The starting design is an antibody Fv modelled against a helix-turn-helix transcriptional regulator from Hymenobacter, or possibly one domain of it.

Target sequence: MSEPTPPTLAAQFAQRLLERDAPPPPPSQELEAVLDRIQAWLLPPGGTRDTRTHRRQARMLVALMQHPERSTEQLTAASGLEWRAGSRMSLVLFERGLTHRERRGRYFYHRLTRAAEDALLLVVAG

Starting Fv: VH: QVQLQESGPGLVKPSQTLSLTCSFSGFSLSNILNGVGWIRQPSGKGLEWLAHIDFDDEKRYNPSLKSRLTISKDTSKNQVSLKITSVTAADTAVYFCAHIHNVFLNVAYWGQGTLVTVSS VL: DIQMTQSTSSLSASVGDRVTITCRASQSIDGELNWYQQKPGKAVKLLIYYADNLLSGVPSRFSGSGSGTDYTLTISSLQQEDFATYFCQQSYDNSLTFGQGTKLEIK

Predicted complex (target, then binder):
């Protein structure tokens, strides 16, 4: 690639200072990038290996970020799990304080806890 | 660097209450994923989880010991305390304070442990 | 109450051996099982979480496997520093229950 005439020292220095002082670009809001951040957040301290479980939990959490209330069936579908496994995973989220749930007939409906909303907003905004 | 340090009495007489304090650093109980708890090990024996407490003051206790246990926290001091009432010789053990992941209940960081002996 | 059984309390092996330690749950625990290493005078160390996920900094010779009620920890080529006591632990019922431990001793 051919370059134009090299800039003066003053121009080179000014450009370097502008790049140094520029704020970092905002984090991506594409779904897979958001899932990556949520999945990393869910890892235990020192956990670096991706697991299907953390990704599936991240998908359930995103579904609750996209709409304030979801049925167990909707969460199961969002995770990609079969009914029994999805029901178990949604129960874990409830038992561990990330969601509230309400029974309506023989079905459960889920929503994020306030603590989970606050934490996830920070994770997504990056 | 995550660190946990146990403080306890060393020696307790039978029927008394055992009080333990954990001071920790490198994480905060204000984080939804963090819990702190207690695990004990009698000499030459296995590990027994006692209790843990999370960011939202949710307390979980070993069901077999629940009636004798009280866990509490002081988030501003990064401290968690455990009380065990009506102790017997069976409560003689090394007591560990530990970080417990609030969602997956794995125990990534352990203190060095403090020995408590119950003896007349 | 979920009981965790490590049927072997003590296991003798030599450096370079492949070692397998087993853990059985009294009911299915859907992979909610962790493995720990304990050495005298050192902090207990989490090795593996959720059955087969290796923690950062744990040597790759360690691996976990299993499902349902039966789980294993494998050390592919035993090293001198691997002589320790190994515990499994379940969290399926929102309690933490440990196996009784398997002490790995030098032959």
């Amino acid at each position: 690639m051919s370059e134009p005439t090299p800039p003066t020292l003053a121009a080179q220095f000014a450009q370097r200072l502008l790049e140094r002082d520029a704020p970092p670009p905002p984090p991506s809001q594409e779904l897979e990038a958001v899932l990556d951040r949520i999945q990393a957040w869910l890892l235990p301290p020192g956990g670096t290996r991706d697991t299907r479980t953390h990704r599936r939990q991240a998908r359930m959490l995103v579904a609750l970020m996209q709409h304030p209330e979801r049925s167990t069936e909707q969460l199961t579908a969002a995770s990609g799990l079969e009914w029994r496994a999805g029901s178990r995973m949604s129960l874990v989220l409830f038992e561990r304080g990330l969601t509230h749930r309400e029974r309506r007939g023989r079905y459960f409906y889920h929503r994020l806890t306030r603590a989970a909303e606050d934490a996830l907003l920070l994770v997504v905004a990056g | 660097q995550v660190q946990l340090q146990e403080s306890g009495p060393g020696l307790v007489k039978p029927s008394q209450t055992l009080s333990l304090t954990c001071s920790f650093s490198g994480f905060s109980l204000s984080n939804i994923l963090n819990g702190v708890g207690w695990i004990r090990q009698p000499s030459g024996k296995g590990l027994e989880w006692l209790a843990h407490i999370d960011f939202d003051d949710e307390k979980r206790y070993n069901p077999s010991l629940k009636s004798r246990l009280t866990i509490s926290k002081d988030t501003s001091k990064n401290q968690v305390s455990l009380k065990i009432t009506s102790v017997t010789a069976a409560d003689t053990a090394v007591y560990f304070c530990a970080h417990i992941h609030n969602v997956f209940l794995n125990v990534a960081y352990w203190g060095q442990g403090t020995l408590v002996t119950v003896s007349s | 109450d979920i009981q965790m059984t490590q049927s072997t309390s003590s296991l003798s092996a030599s450096v370079g051996d492949r070692v397998t330690i087993t853990c059985r749950a009294s009911q299915s625990i859907d992979g909610e099982l962790n493995w720990y290493q304990q050495k005298p005078g050192k902090a207990v160390k989490l090795l593996i979480y959720y059955a087969d996920n290796l923690l950062s900094g744990v040597p790759s010779r360690f691996s976990g496997s299993g499902s349902g009620t039966d789980y294993t920890l494998t050390i592919s080529s035993l090293q001198q520093e691997d002589f320790a006591t190994y515990f499994c632990q379940q969290s399926y019922d929102n309690s933490l229950t440990f196996g009784q431990g398997t002490k790995l001793e030098i032959k």

The structures are predicted, and every outcome is computed from them rather than measured. H: and L: mark the binder's heavy and light chains, and unprefixed residues belong to the target. Numbering runs sequentially along each chain.

In CDR-H1, H:Ile32 and H:Leu33 lie on a nonpolar patch around Trp41. CDR-H3 reaches from the loop carrying Pro44 and Pro45 across to Arg96, hydrogen bonding to the backbones of Leu42 and Arg96. The light chain meets the same loop at Gly46 and Gly47, and makes polar contacts with Arg88, Glu95 and Arg96.

## Step 1: L:Asn94

Following the change of L: asparagine 94 to arginine, the complex shows impaired predicted binding. This CDR-L3 asparagine hydrogen bonds to Glu95 and Arg96, whereas the variant cannot be placed reliably. A long positive side chain may suit the neighbourhood of Arg96 poorly. The starting design remains the baseline.

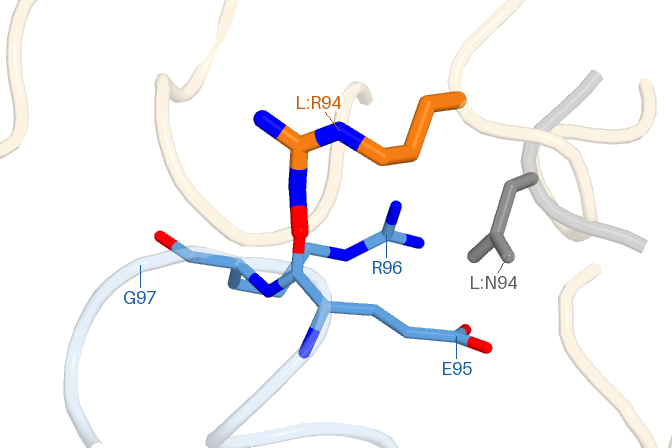
L: asparagine 94 (gray) to arginine (orange), with the target's Glu95, Arg96 and Gly97 in blue. Only one of the repeated predictions is pictured each time, with dashes for its possible hydrogen bonds; the discussion ignores those that don't recur across predictions.

## Step 2: H:Phe104

Predicted binding, given H: phenylalanine 104 to tyrosine, rises. The CDR-H3 ring still rests against Leu42 and His54, and its contact with Gln57 becomes a hydrogen bond. The added hydroxyl probably explains the gain, even though H:Ala108 leaves Pro45 and L:Ser91 loses its backbone bond to Arg96. This becomes the baseline.

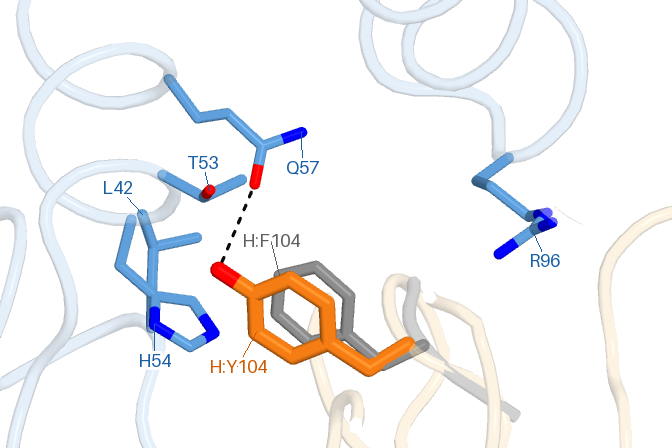
H: phenylalanine 104 to tyrosine, with Leu42, His54 and Gln57.

## Step 3: H:Leu33

With H: leucine 33 changed to methionine, computed affinity moves sharply downward. Leucine sits against Trp41 and Leu42, but the variant has no dependable pose. Both side chains are hydrophobic, so I suspect the branched shape matters. Leucine stays.

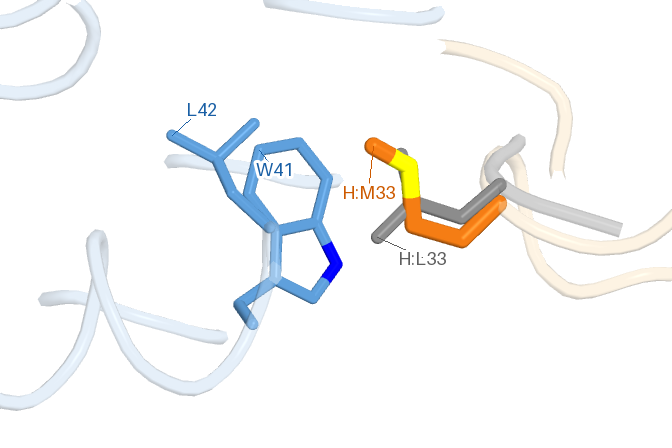
H: leucine 33 to methionine, beside Trp41 and Leu42.

## Step 4: L:Tyr92

Here's my read on L: tyrosine 92 to valine: probably no real difference in predicted affinity. The CDR-L3 tyrosine leans on Arg88 and bonds to it through the backbone, while valine only grazes Arg88 and Glu95. The bond from L:Ser91 to Arg96 returns and may compensate. The baseline keeps tyrosine.

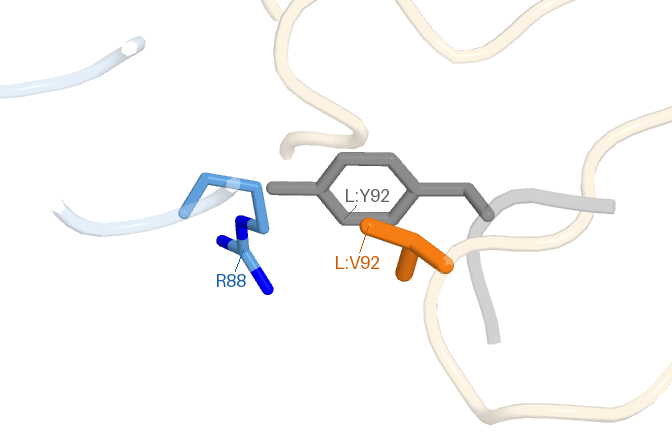
L: tyrosine 92 to valine, next to Arg88.

## Step 5: H:Ile32

After H: isoleucine 32 to serine, the complex shows greatly impaired binding in the prediction. Isoleucine nestles among Trp41, Leu98, Ala115 and Ala116. With serine the arrangement is uncertain, but a small polar group presumably cannot cover that greasy surface. The change is dropped.

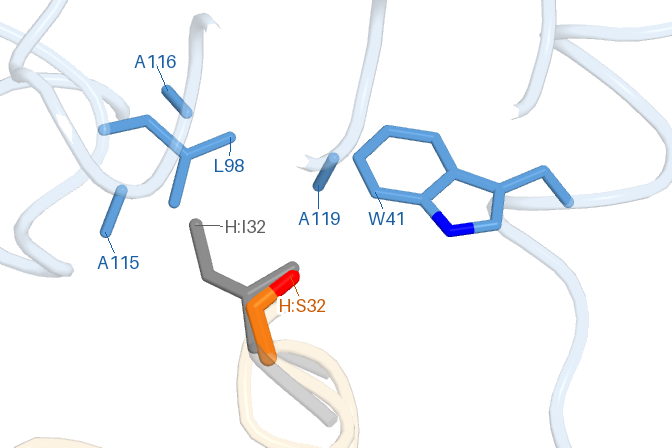
H: isoleucine 32 to serine, overlaid on the earlier design's pose, with Trp41, Leu98, Ala115 and Ala116.

## Step 6: H:His99

Modelled binding, given H: histidine 99 to serine, drops. Histidine touches Pro45 from the base of CDR-H3, and serine, likely too short, makes no lasting target contact. H:Ala108 regains Pro45 and L:Ser91 regains Arg96, evidently without making up the loss. The baseline stands.

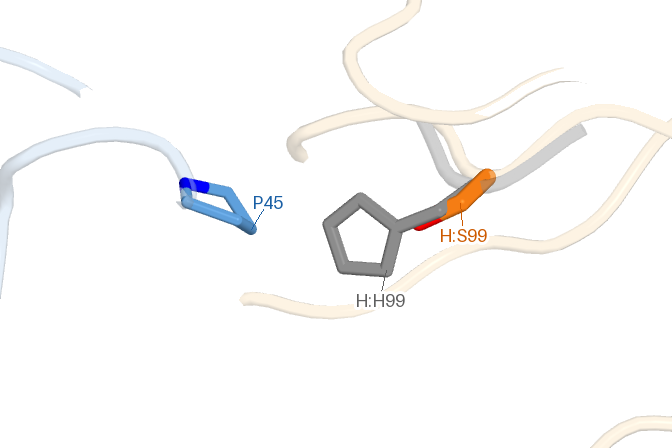
H: histidine 99 to serine, with Pro45.

## Step 7: H:Val103

Under the change of H: valine 103 to leucine, predicted affinity moves strongly upward. This CDR-H3 position keeps its backbone bond to Arg96 and its contact with Leu98, and now also presses against Val92 and Arg96. The longer side chain seems to fill space that valine leaves open. Elsewhere, H:Ala108 returns to Pro45 and H:Leu33 loses Leu42. The change joins the baseline.

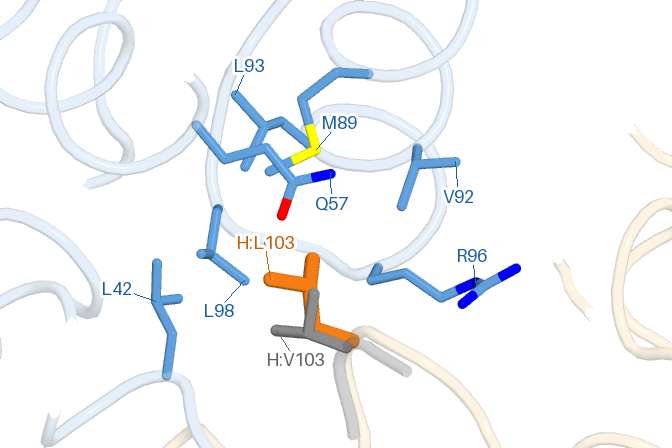
H: valine 103 to leucine, among Val92, Leu93, Arg96 and Leu98.

## Step 8: H:Asp56

My read on H: aspartate 56 to glutamate is that computed affinity is probably much the same. Aspartate in CDR-H2 has no consistent target partner, and glutamate merely brushes Ala115, suggesting a peripheral position. A salt bridge that the baseline has between L:Asp30 and Arg84 disappears without evident cost. Aspartate is retained.

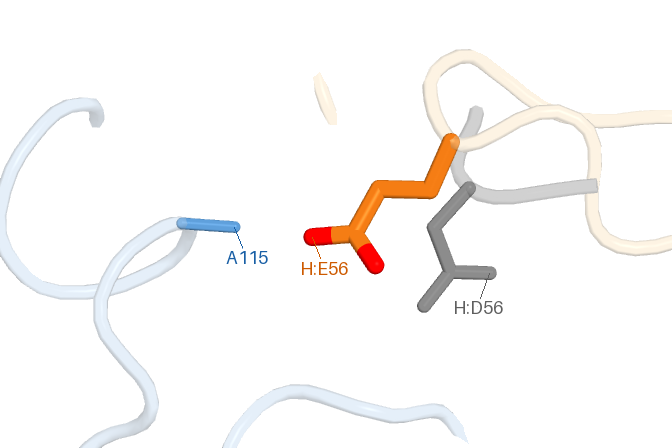
H: aspartate 56 to glutamate, near Ala115.

## Step 9: H:Phe55

Following H: phenylalanine 55 to valine, the complex shows improved predicted binding. The local contact doesn't explain it, since the CDR-H2 ring rests on Ala115 and valine hardly reaches it. Removing bulk may let the interface resettle: H:Asn31 gains a hydrogen bond to Trp41, H:Leu33 recovers Leu42, and L:Glu32 adds a salt bridge to Arg96. Meanwhile H:Ile32 gives up Leu98 and Ala116, and L:Asp30 loses Arg84. Valine is carried forward.

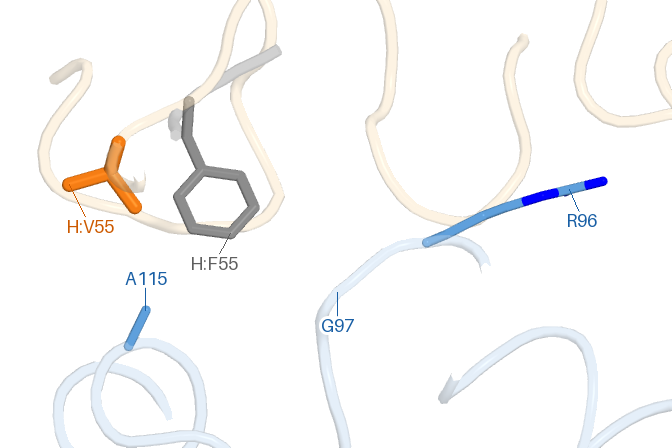
H: phenylalanine 55 to valine, with Arg96, Gly97 and Ala115.

## Step 10: H:Leu105

Expected binding, given H: leucine 105 to glutamate, drops steeply. Both side chains lie against Arg96, and glutamate even forms a salt bridge with it. However, H:Arg60 loses its bond to the Glu95 backbone and sits near the like-charged Arg96, while H:Asn31 loses its bond to Trp41. These shifts, plus the cost of stripping water from a carboxylate, plausibly outweigh the new pairing. The baseline keeps leucine.

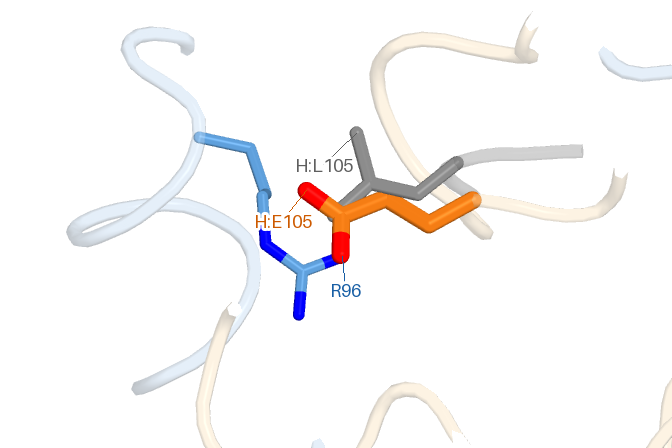
H: leucine 105 to glutamate, beside Arg96.

## Step 11: H:Tyr109

With H: tyrosine 109 changed to tryptophan, modelled affinity hardly moves. Either ring, at the end of CDR-H3, lies against Pro45, and the larger one finds no additional partner. Tyrosine stays.

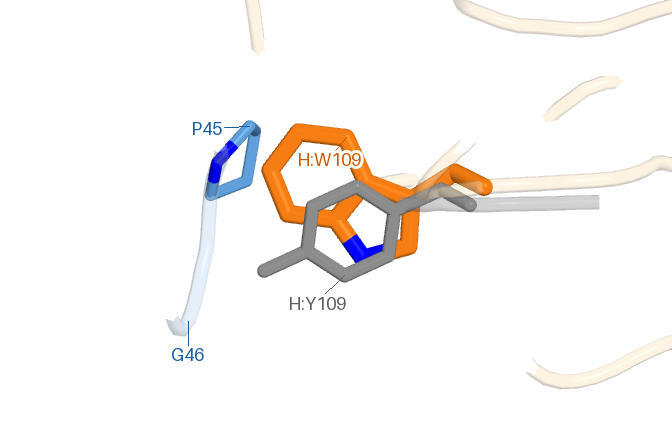
H: tyrosine 109 to tryptophan, with Pro45 and Gly46.

## Step 12: H:Asn106

Here's how I read H: asparagine 106 to leucine: probably no real difference in predicted binding. Both contact Pro44, so polarity seems to matter little at this CDR-H3 position. H:Leu103 also loses a contact it has with Leu93 in the baseline. The change is not kept.

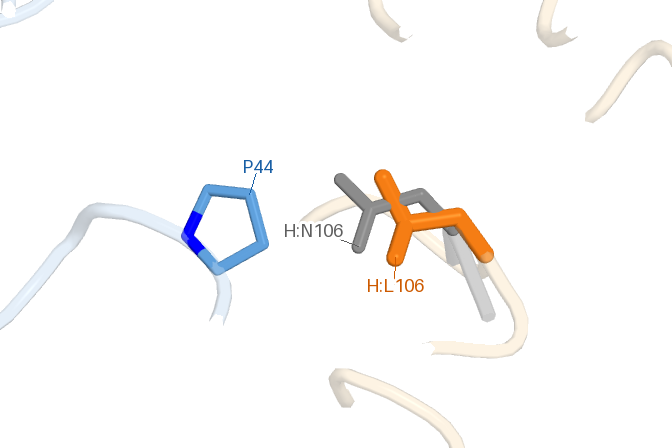
H: asparagine 106 to leucine, next to Pro44.

## Step 13: H:His101

After H: histidine 101 to phenylalanine, the complex shows severely impaired computed binding. Histidine hydrogen bonds to the Leu42 backbone. Phenylalanine cannot, although it touches Leu42, Leu43, Pro44 and Pro45. H:Asn102 also loses its bond to the Arg96 backbone, and H:Leu103 trades Leu93 and Leu98 for Leu42. I infer that the histidine's bond helps position CDR-H3. The baseline is unchanged.

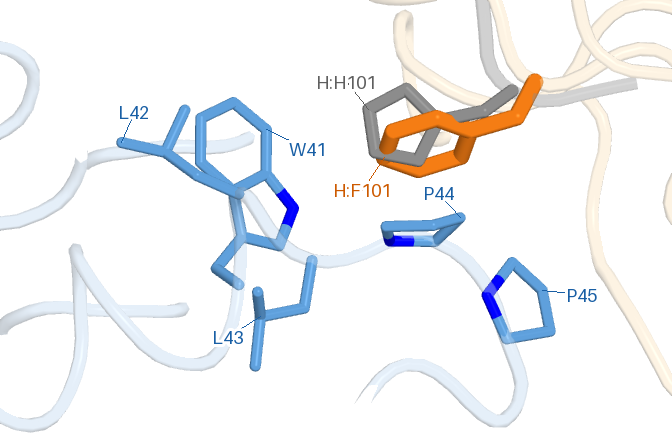
H: histidine 101 to phenylalanine, along Trp41 through Pro45.

## Step 14: H:His101

Predicted binding, given H: histidine 101 to valine, falls a long way. No trustworthy pose emerges, so there are no new contacts to compare. Like phenylalanine, valine has no side-chain donor for the Leu42 backbone, which fits the idea that this bond matters. Histidine stays.

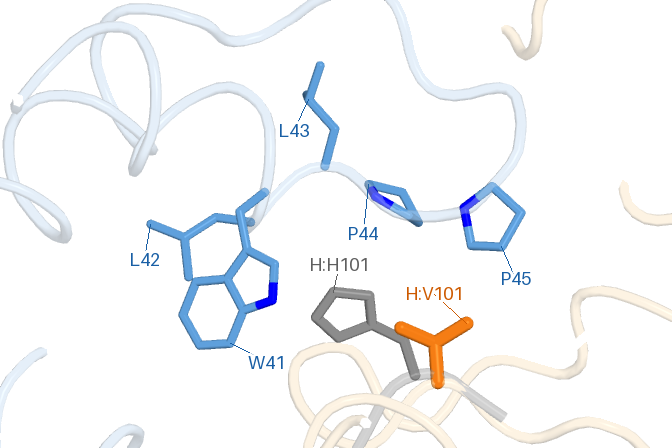
H: histidine 101 to valine, along Trp41 through Pro45.

## Step 15: H:Tyr104

Under the change of H: tyrosine 104 to leucine, modelled affinity moves downward. Leucine keeps His54 and picks up Pro44, but loses Leu42 and Gln57, including the hydrogen bond. New contacts from L:Tyr49 to His54 and the Arg49 backbone apparently do not compensate. As in step 2, the ring with a hydroxyl seems the better fit, and it is retained.

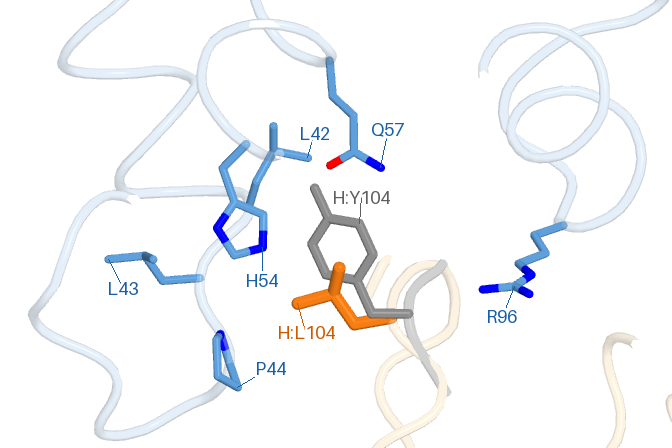
H: tyrosine 104 to leucine, with Leu42, Pro44, His54 and Gln57.

## What the predictions favor

The best design combines three changes: H: phenylalanine 104 to tyrosine, H: valine 103 to leucine and H: phenylalanine 55 to valine. Its interface is modelled with confidence, and its predicted binding is far better than that of the starting design.

Best Fv: VH: QVQLQESGPGLVKPSQTLSLTCSFSGFSLSNILNGVGWIRQPSGKGLEWLAHIDVDDEKRYNPSLKSRLTISKDTSKNQVSLKITSVTAADTAVYFCAHIHNLYLNVAYWGQGTLVTVSS VL: DIQMTQSTSSLSASVGDRVTITCRASQSIDGELNWYQQKPGKAVKLLIYYADNLLSGVPSRFSGSGSGTDYTLTISSLQQEDFATYFCQQSYDNSLTFGQGTKLEIK

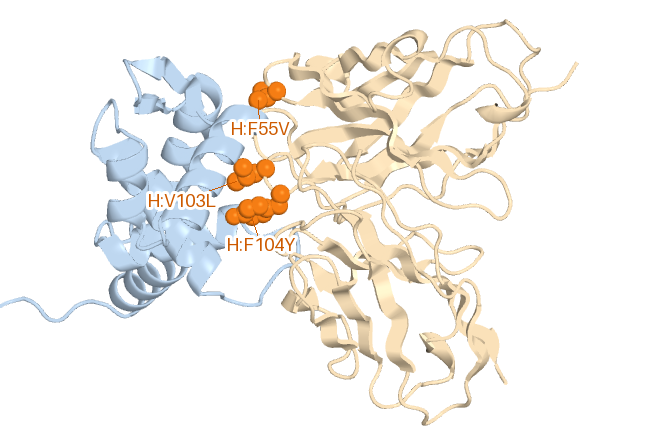
The whole final complex, with the target pale blue, the binder pale orange and the side chains that differ from the start as orange spheres.

The predictions favor a CDR-H3 that pairs close packing with well-placed hydrogen bonds. That means H:His101 bonding to the Leu42 backbone, H:Tyr104 reaching Gln57, H:Leu103 filling the patch of Val92, Leu93 and Leu98, and H:His99 covering Pro45. Around Trp41, they favor the branched hydrophobic side chains of H:Ile32 and H:Leu33, with the compact H:Val55 near Ala115. Beside Arg96, neutral H:Leu105 and L:Asn94 fare better than the charged replacements tried.

There appears to be some freedom at L:Tyr92, H:Asp56, H:Asn106 and H:Tyr109, though each rests on a single substitution. The changes to avoid, on these predictions, are shrinking or reshaping the CDR-H1 hydrophobic pair, adding charge beside Arg96, and trading the hydrogen bonds of H:His101 or H:Tyr104 for purely nonpolar contact.